Engineer: The target is a MarR family transcriptional regulator from Pandoraea sputorum.

Target sequence: MGLVRRLRREAERHDIPFSQISILGAIDRFRGAANPSLLAASEGLRSSNLAALLKRLDDDGLVLRERDVSDKRKTLVSLTDRGRTKLQEHRSRRDLWLNDMIRMHLSEREQEVLFKAGTLMERLALTTEQSVPDTGNPK

Starting minibinder: MSEEEKFKEYGPIISPIAKKLAEKYGLSSEKAKKAAIKGFLLFIVAFAFFEDKNSKQQFIAYFEDEFEYLIRKALQ

Structure prediction before any mutation:
């Protein structure tokens, strides 16, 4: 798959690891309410794996961990300015790649095919989850 | 697991998430269609960036968070 190979080359040149970017995005989504328990649940990670990721991000100056003023047993997790910049750089590079792929390589008709493919995948997912309707039996 | 097998396993998440977000933000049929196209390409980006040691839940969380970001940005 030539597209996947090109994107992987760009990611290797410019991005931090997937799990780190995923955590930065989650912290941003929680808008100041992020804590290790919420992040672990959101990412489907065990507490120890999340703690290791947060320590690495903290060591790199991308996140800040502070005690919750209202509950000293809780830790709040936020992005530093550098962490916010890393997330924005990732999002900007991705947006450019998406727009280039759509505009330079897909005609309007091919974009419609792509939309229909997504719709077909949804239909197939619903069919495998639900029982097959009885053919020829009105009830 | 081969790239094809991963694509088959993860591909079905795209449309349910696209539908969920289109409803959340009240997207018109045309905007929902454009969002779904970008969602599929975002899936390819996430899939290319995703490492074998990462969990499926990490993939879904990243994809949904970033897809929502794209939708919100497009509404500005």
């Amino acid at each position: 798959m030539g597209l996947v190979r090109r994107l992987r080359r760009e990611a290797e040149r410019h991005d931090i690891p997937f799990s780190q970017i995923s955590i930065l995005g989650a912290i941003d989504r929680f808008r100041g309410a992020a804590n290790p328990s919420l992040l672990a649940a959101s990412e489907g990670l065990r507490s120890s794996n999340l703690a290791a990721l947060l320590k690495r991000l903290d060591d790199d100056g991308l996140v800040l961990r502070e005690r919750d003023v209202s509950d000293k047993r809780k830790t709040l997790v936020s992005l530093t300015d550098r962490g916010r910049t890393k997330l924005q750089e990732h999002r900007s590079r991705r947006d450019l790649w998406l727009n280039d792929m759509i505009r330079m390589h897909l005609s309007e008709r091919e974009q419609e095919v792509l939309f229909k493919a997504g719709t077909l995948m949804e239909r197939l997912a619903l069919t495998t989850e639900q029982s097959v309707p009885d053919t020829g039996n009105p009830k | 697991m081969s790239e094809e097998e991963k694509f088959k396993e993860y591909g079905p998440i795209i449309s349910p998430i696209a539908k969920k977000l289109a409803e959340k933000y009240g997207l018109s049929s045309e905007k929902a269609k454009k969002a779904a196209i970008k969602g599929f390409l975002l899936f390819i980006v996430a899939f290319a960036f995703f490492e074998d040691k990462n969990s499926k839940q990490q993939f879904i969380a990243y994809f949904e968070d970033e897809f929502e970001y794209l939708i919100r940005k497009a509404l500005q």

Analyst: The structures and binding effects here all come from prediction, with no laboratory measurement behind them.

Engineer: Does swapping I44L and D65N in the binder improve binding?

Analyst: No, predicted binding is about the same, so the starting design remains the template. In helix 2, L44 only grazes target L3, which isoleucine rested against. In helix 3, N65 trades a salt bridge with target R29 for a hydrogen bond, meets G25 and A26, and removes a negative charge near E43. Gains and losses may cancel.

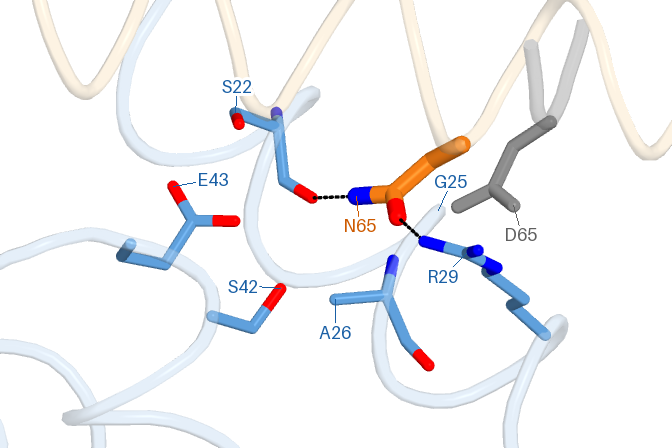
D65N near target G25, A26, R29 and E43, with the old side chain gray, the new one orange and target residues blue. Dashes in these pictures mark polar contacts in a single prediction; the text counts only contacts that most of the models share.

Engineer: Do I44L, V45F and D52E impair binding?

Analyst: No, they improve predicted binding, and this variant becomes the template. L44 moves from target L3 to L7. Valine 45 met target L7 and R94, whereas the phenylalanine reaches E10, A11, H14, H90 and R94. Loop position 52 makes no lasting contact either way. The ring plausibly fills spare room, though no swap is tested alone.

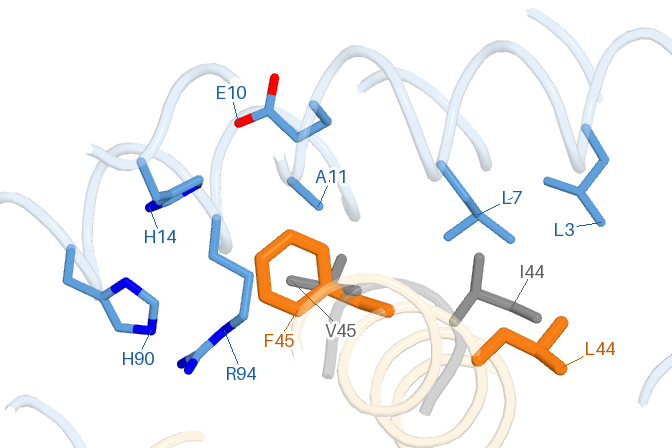
V45F and I44L among target L3, L7, E10, A11, H14, H90 and R94.

Engineer: Do I37R and A46P weaken or strengthen binding?

Analyst: They weaken it sharply in the prediction. I37 lies against target I102, Q111 and F115; arginine gives that up for a salt bridge with E112, while binder K33 loses its own bridge to that residue. Proline at 46, previously almost clear of the target, may also distort helix 2. The template stays.

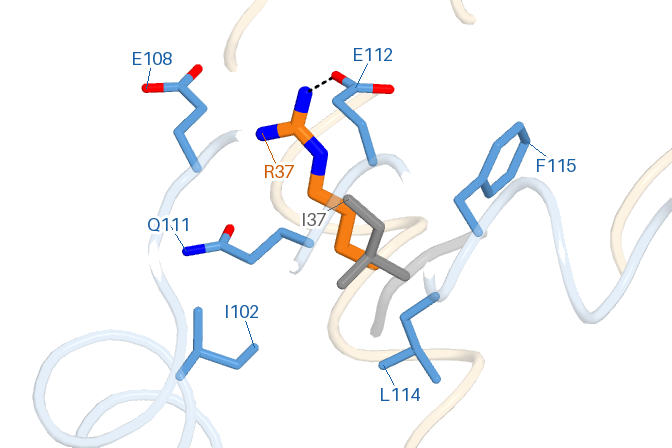
I37R beside target I102, Q111, E112 and F115.

Engineer: What is the expected outcome of L42A with A48Q?

Analyst: Probably much weaker binding, so neither is kept. Both are in helix 2. Shortening L42 removes most of its contact with target R94, and Q48 loses the alanine's contact with target L7. One side chain may be too short and the other too long and polar.

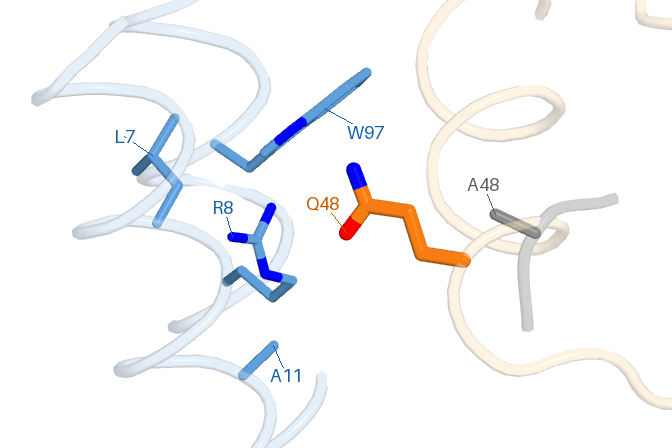
A48Q near target L7, R8, A11 and W97.

Engineer: Is the variant with L41A, F50L and K73Q an improvement?

Analyst: No, it is predicted to be neither better nor worse, and the template stands. A41 keeps target I102 but loses L114. In the loop, leucine covers target F18 as F50 did, and position 73 only skims target D95 with either residue. The smaller side chains appear tolerated.

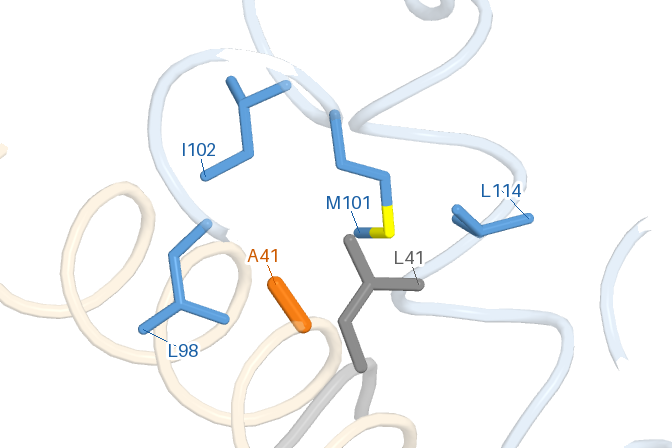
L41A facing target L98, M101, I102 and L114.

Engineer: Do Q57S and K73Y impair binding?

Analyst: No, predicted binding is left intact, with no gain to carry forward. In helix 3, serine loses Q57's hydrogen bond to the backbone of target A41 and most of its contact with E43 and G44. Y73 finds no steady partner. These contacts seem dispensable here.

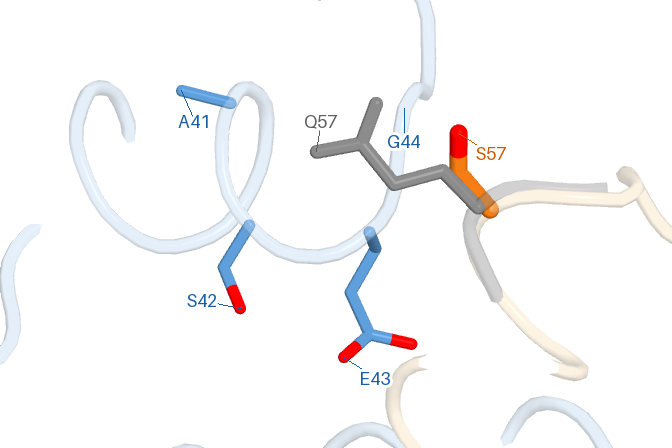
Q57S alongside target A41, S42, E43 and G44.

Engineer: Do F49M and Q58F strengthen or weaken it?

Analyst: They weaken modelled binding greatly and are dropped. F49, at the end of helix 2, touches target P17, F18, I21 and H90; methionine keeps only F18 and adds A11. F58 spreads onto target S19, S22 and I23, but binder F40 and F45 lose contacts elsewhere. The new ring may hinder the overall fit, though either swap could be responsible.

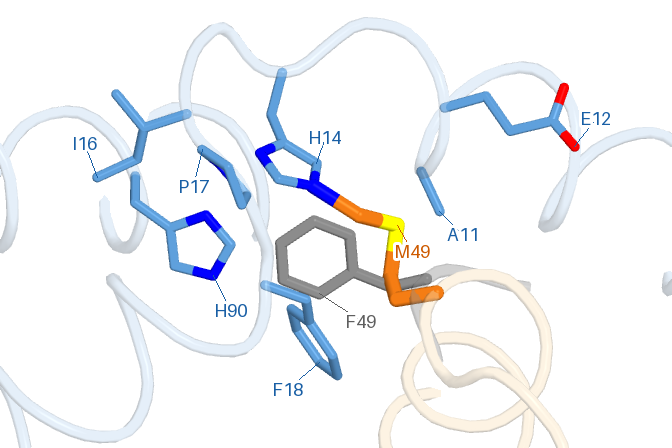
F49M near target A11, P17, F18 and H90.

Engineer: What should we expect from A61S with D65N?

Analyst: Probably improved binding, making this the new template. A61 had little contact, while serine's hydroxyl hydrogen-bonds to target S42 and E43. N65 again hydrogen-bonds to target R29 and takes a negative charge away from E43. D65N brought no net gain earlier, which points toward serine or the pairing, although the template has changed since.

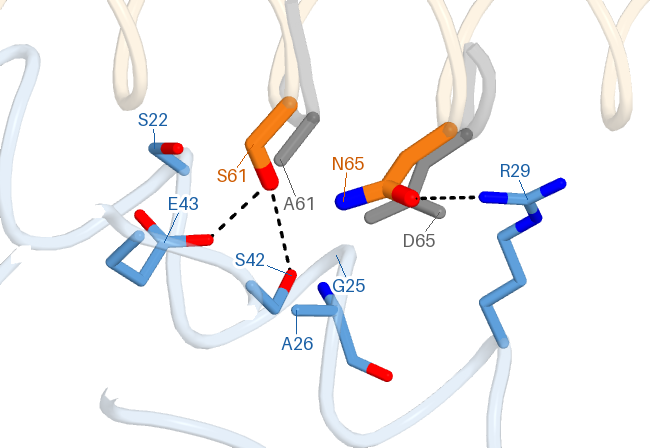
D65N and A61S with target G25, A26, R29, S42 and E43.

Engineer: Do N54D and S55Q represent an improvement?

Analyst: No, a predicted regression, so the template holds. Both sit in the loop before helix 3. N54 rests against target F18 and S55 hydrogen-bonds to the backbone of target E43, and neither replacement holds a contact. Aspartate's charge may be a poor match for an aromatic neighbor.

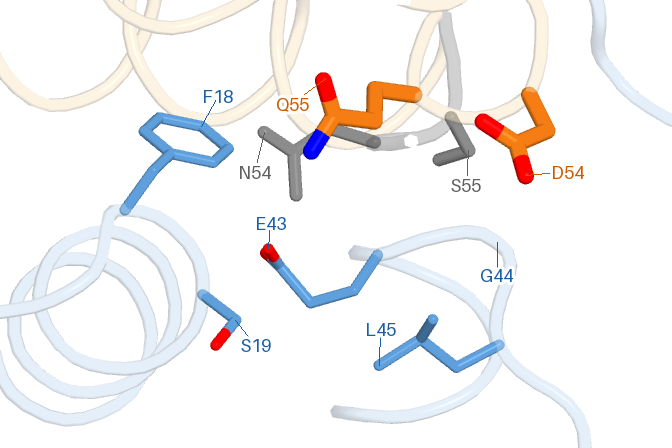
S55Q and N54D near target F18, S19 and E43.

Engineer: Are S15A and F49I harmful to binding?

Analyst: No, predicted binding improves, and both enter the template. In helix 1, serine hardly reached target E122, whereas alanine settles against M121 and E122. Alanine also favors a helix, which may help. I49 keeps target F18 and adds H14 but gives up A11, I21 and H90, so broader contact at 49 cannot explain the gain.

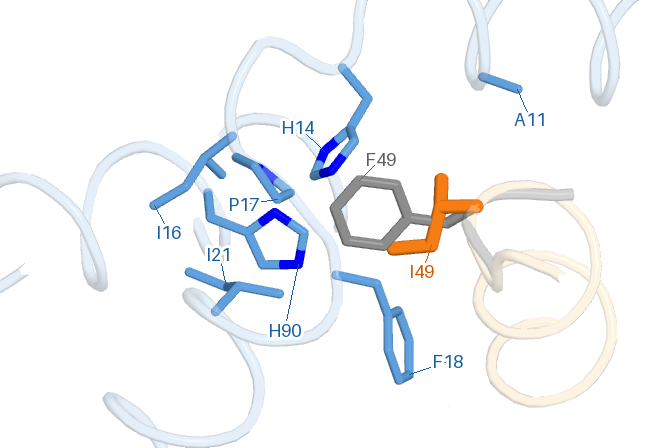
F49I among target A11, H14, F18, I21 and H90.

Engineer: Do E64P and E68D weaken or strengthen binding?

Analyst: They weaken it heavily in the model, and the binder shifts on the target. Both glutamates form salt bridges with target R29. Proline has no charge, and the shorter aspartate no longer holds on. Proline probably disrupts helix 3 as well, so the lost bridges may not be the whole cause. We keep the template.

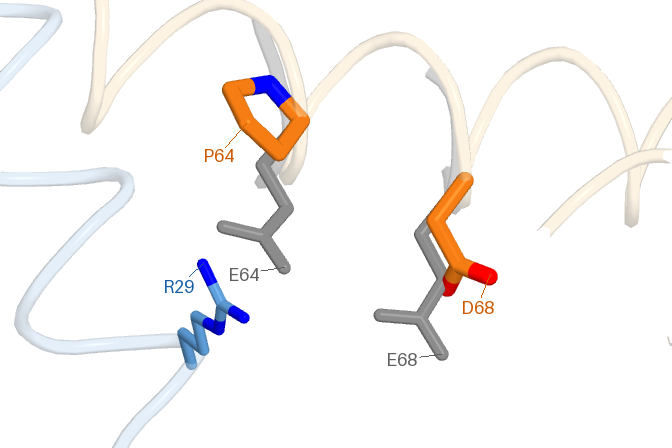
E64P and E68D opposite target R29.

Engineer: What is the likely outcome of F45V with Q57E?

Analyst: Probably diminished binding, so both are discarded. Valine keeps target R94 and W97 and picks up L7, but loses E10 and H90. E57 retains the glutamine's contacts while placing a negative charge beside target E43. The result fits a preference for the ring at 45, though repulsion could contribute.

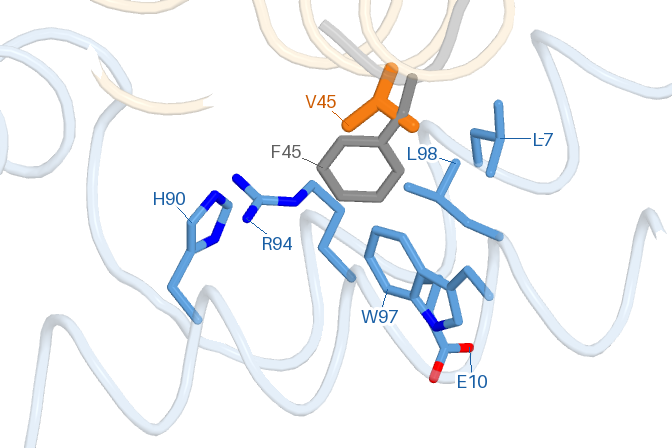
F45V among target L7, E10, H90, R94 and W97.

Engineer: Does the variant with A48V and N54M bind better?

Analyst: No, it is a large predicted regression, and the template is unchanged. V48 still meets target L7 and M54 still meets target F18, so their own contacts explain little. Binder I37 and K38 both lose target I102, hinting that added bulk unseats helix 2. Both variants that enlarge A48 fare badly, though each carries another swap.

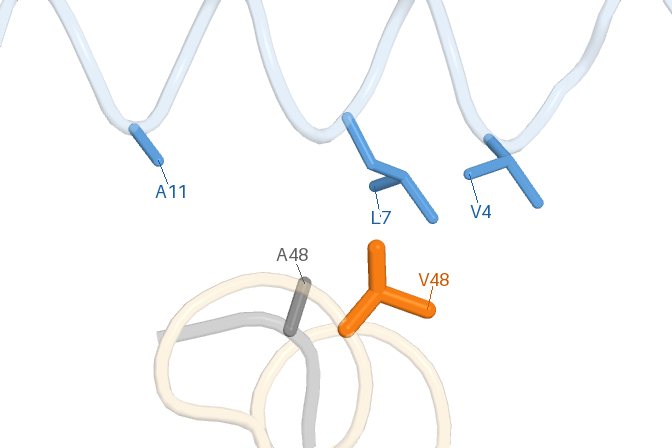
A48V next to target V4, L7 and A11.

Engineer: Do E5P and A15S impair binding?

Analyst: Yes, predicted binding is impaired, and they are left out. Restoring serine loses target M121 and loosens the contact with E122, while binder P16 loses target A125. That supports alanine at 15. Position 5 has no steady target contact, but proline there could disturb helix 1.

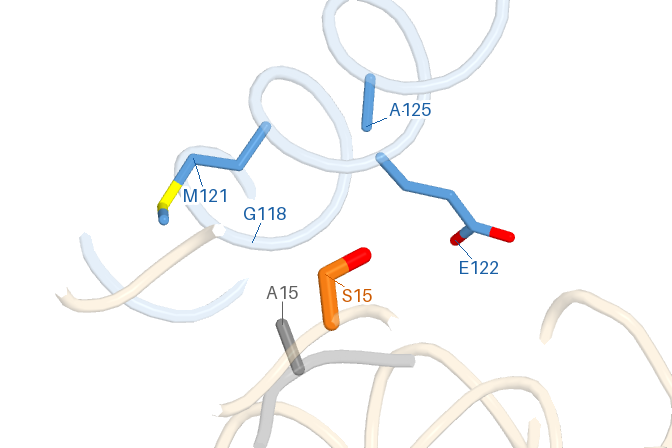
A15S by target G118, M121, E122 and A125.

Engineer: Is binding stronger or weaker with I49V and S55P?

Analyst: Weaker, by prediction, so the template stays. Valine keeps target F18 and exchanges H14 for A11. Proline replaces S55's hydrogen bond to the backbone of target E43 with contacts to G44 and L45, and binder N54 leaves target F18. A stiffer loop or a poorer fit at 49 could each be the cause.

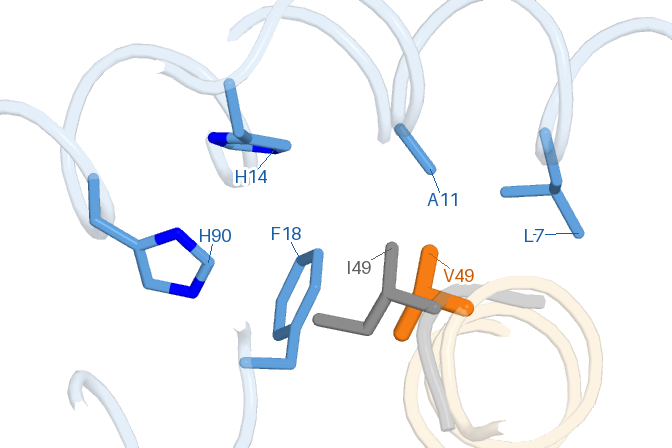
I49V near target A11, H14, F18 and H90.

Engineer: What is expected from S2T, L21Y and A32S?

Analyst: Probably reduced binding, and none is retained. Positions 2, near the chain's start, and 32, in helix 2, have no steady target contact before or after. In helix 1, Y21 loses leucine's faint contact with target R29. Binder E68 also loses its salt bridge to that arginine, but the direct contacts say little about why.

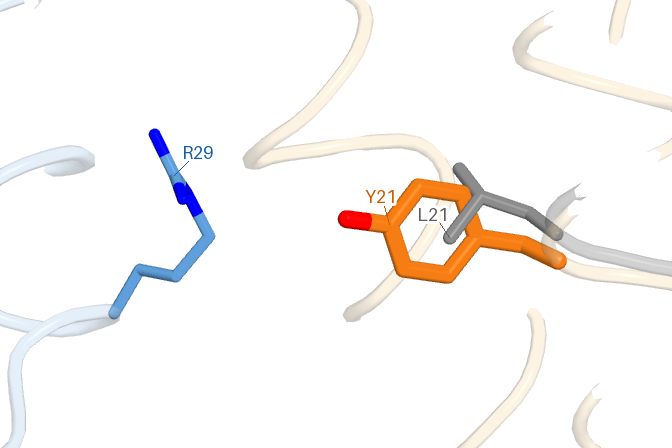
L21Y and target R29.

Engineer: Do E3R and A36L make an improvement?

Analyst: Yes, a predicted improvement, and this becomes the template. In helix 2, leucine meets target F115 as alanine did, presumably covering more of the ring, and binder F40 gains target G118. E3 had no steady contact, and R3 sits near the like-charged target R8. Leucine is therefore the likelier contributor, although it is not isolated.

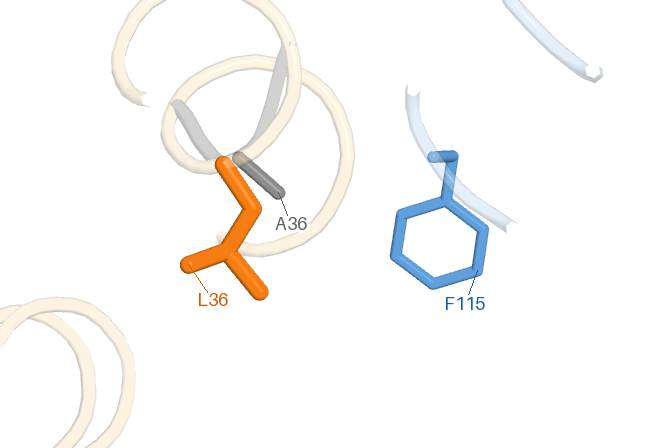
A36L against target F115.

Engineer: Do L36I and E66W impair binding?

Analyst: Yes, severely in the prediction, so we stay with the template. I36 still touches target F115. In helix 3, tryptophan lies against target R91 and R94 but cannot form the salt bridges that E66 made with them. Losing that charge pairing is the likeliest cause, though the branched isoleucine may also fit differently.

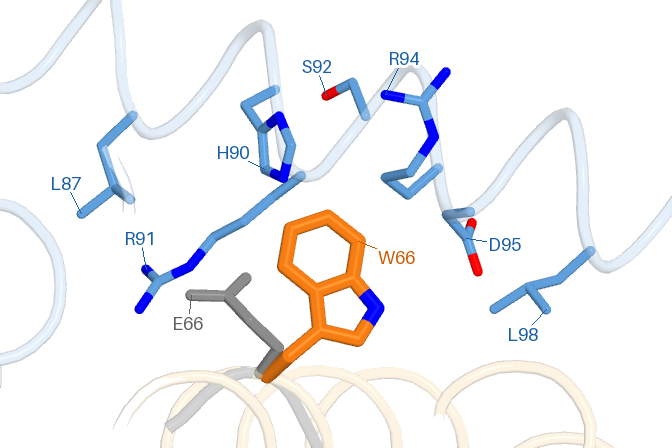
E66W near target H90, R91, R94 and D95.

Engineer: Do F45D and L70F weaken or strengthen binding?

Analyst: They are predicted to weaken it greatly and are not kept. D45 stays against target R94 without forming a salt bridge, and loses H90. In helix 3, F70 keeps target L98 and adds D95, while binder F7 and F40 lose contacts. Replacing a ring with a small charged group probably costs packing, and the bulkier F70 may add strain.

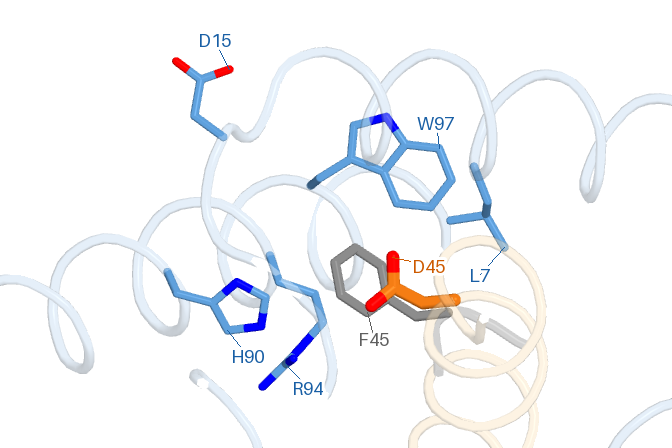
F45D among target L7, H90, R94 and W97.

Engineer: Which design comes out best overall?

Analyst: The template carrying E3R, S15A, A36L, I44L, V45F, F49I, D52E, A61S and D65N. It is predicted to bind far better than the start, with a confidently modelled interface.

Final sequence: MSREEKFKEYGPIIAPIAKKLAEKYGLSSEKAKKALIKGFLLFLFAFAIFEEKNSKQQFISYFENEFEYLIRKALQ

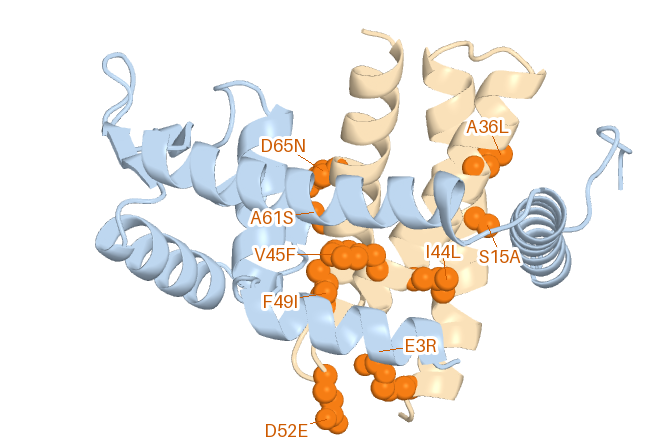
The final complex, with the target pale blue, the binder pale orange and side chains that differ from the start as orange spheres.

Engineer: So what does this target want from a binder?

Analyst: The predictions favor a largely nonpolar helix 2. Binder L36 and I37 cover target F115, F40 meets L114 and M121, L44 and a small A48 face L7, and I49 meets A11 and F18. A ring is favored at binder position 45, against target H90 and R94, with L42 supporting it at R94. In helix 1, alanine at 15 suits target M121 and E122.

On helix 3 they favor polar partners: binder E66 for target R91 and R94, E64, E68 and a neutral N65 for R29, and S61 for S42 and E43. Binder positions 41, 50, 57 and 73 tolerate some change.

They disfavor prolines introduced into the helices, charge at binder position 37 or 45, extra bulk at 48, loss of the glutamates facing target arginines, and the replacements tried at loop positions 54 and 55. Because every variant combines swaps, each single-position preference remains an inference.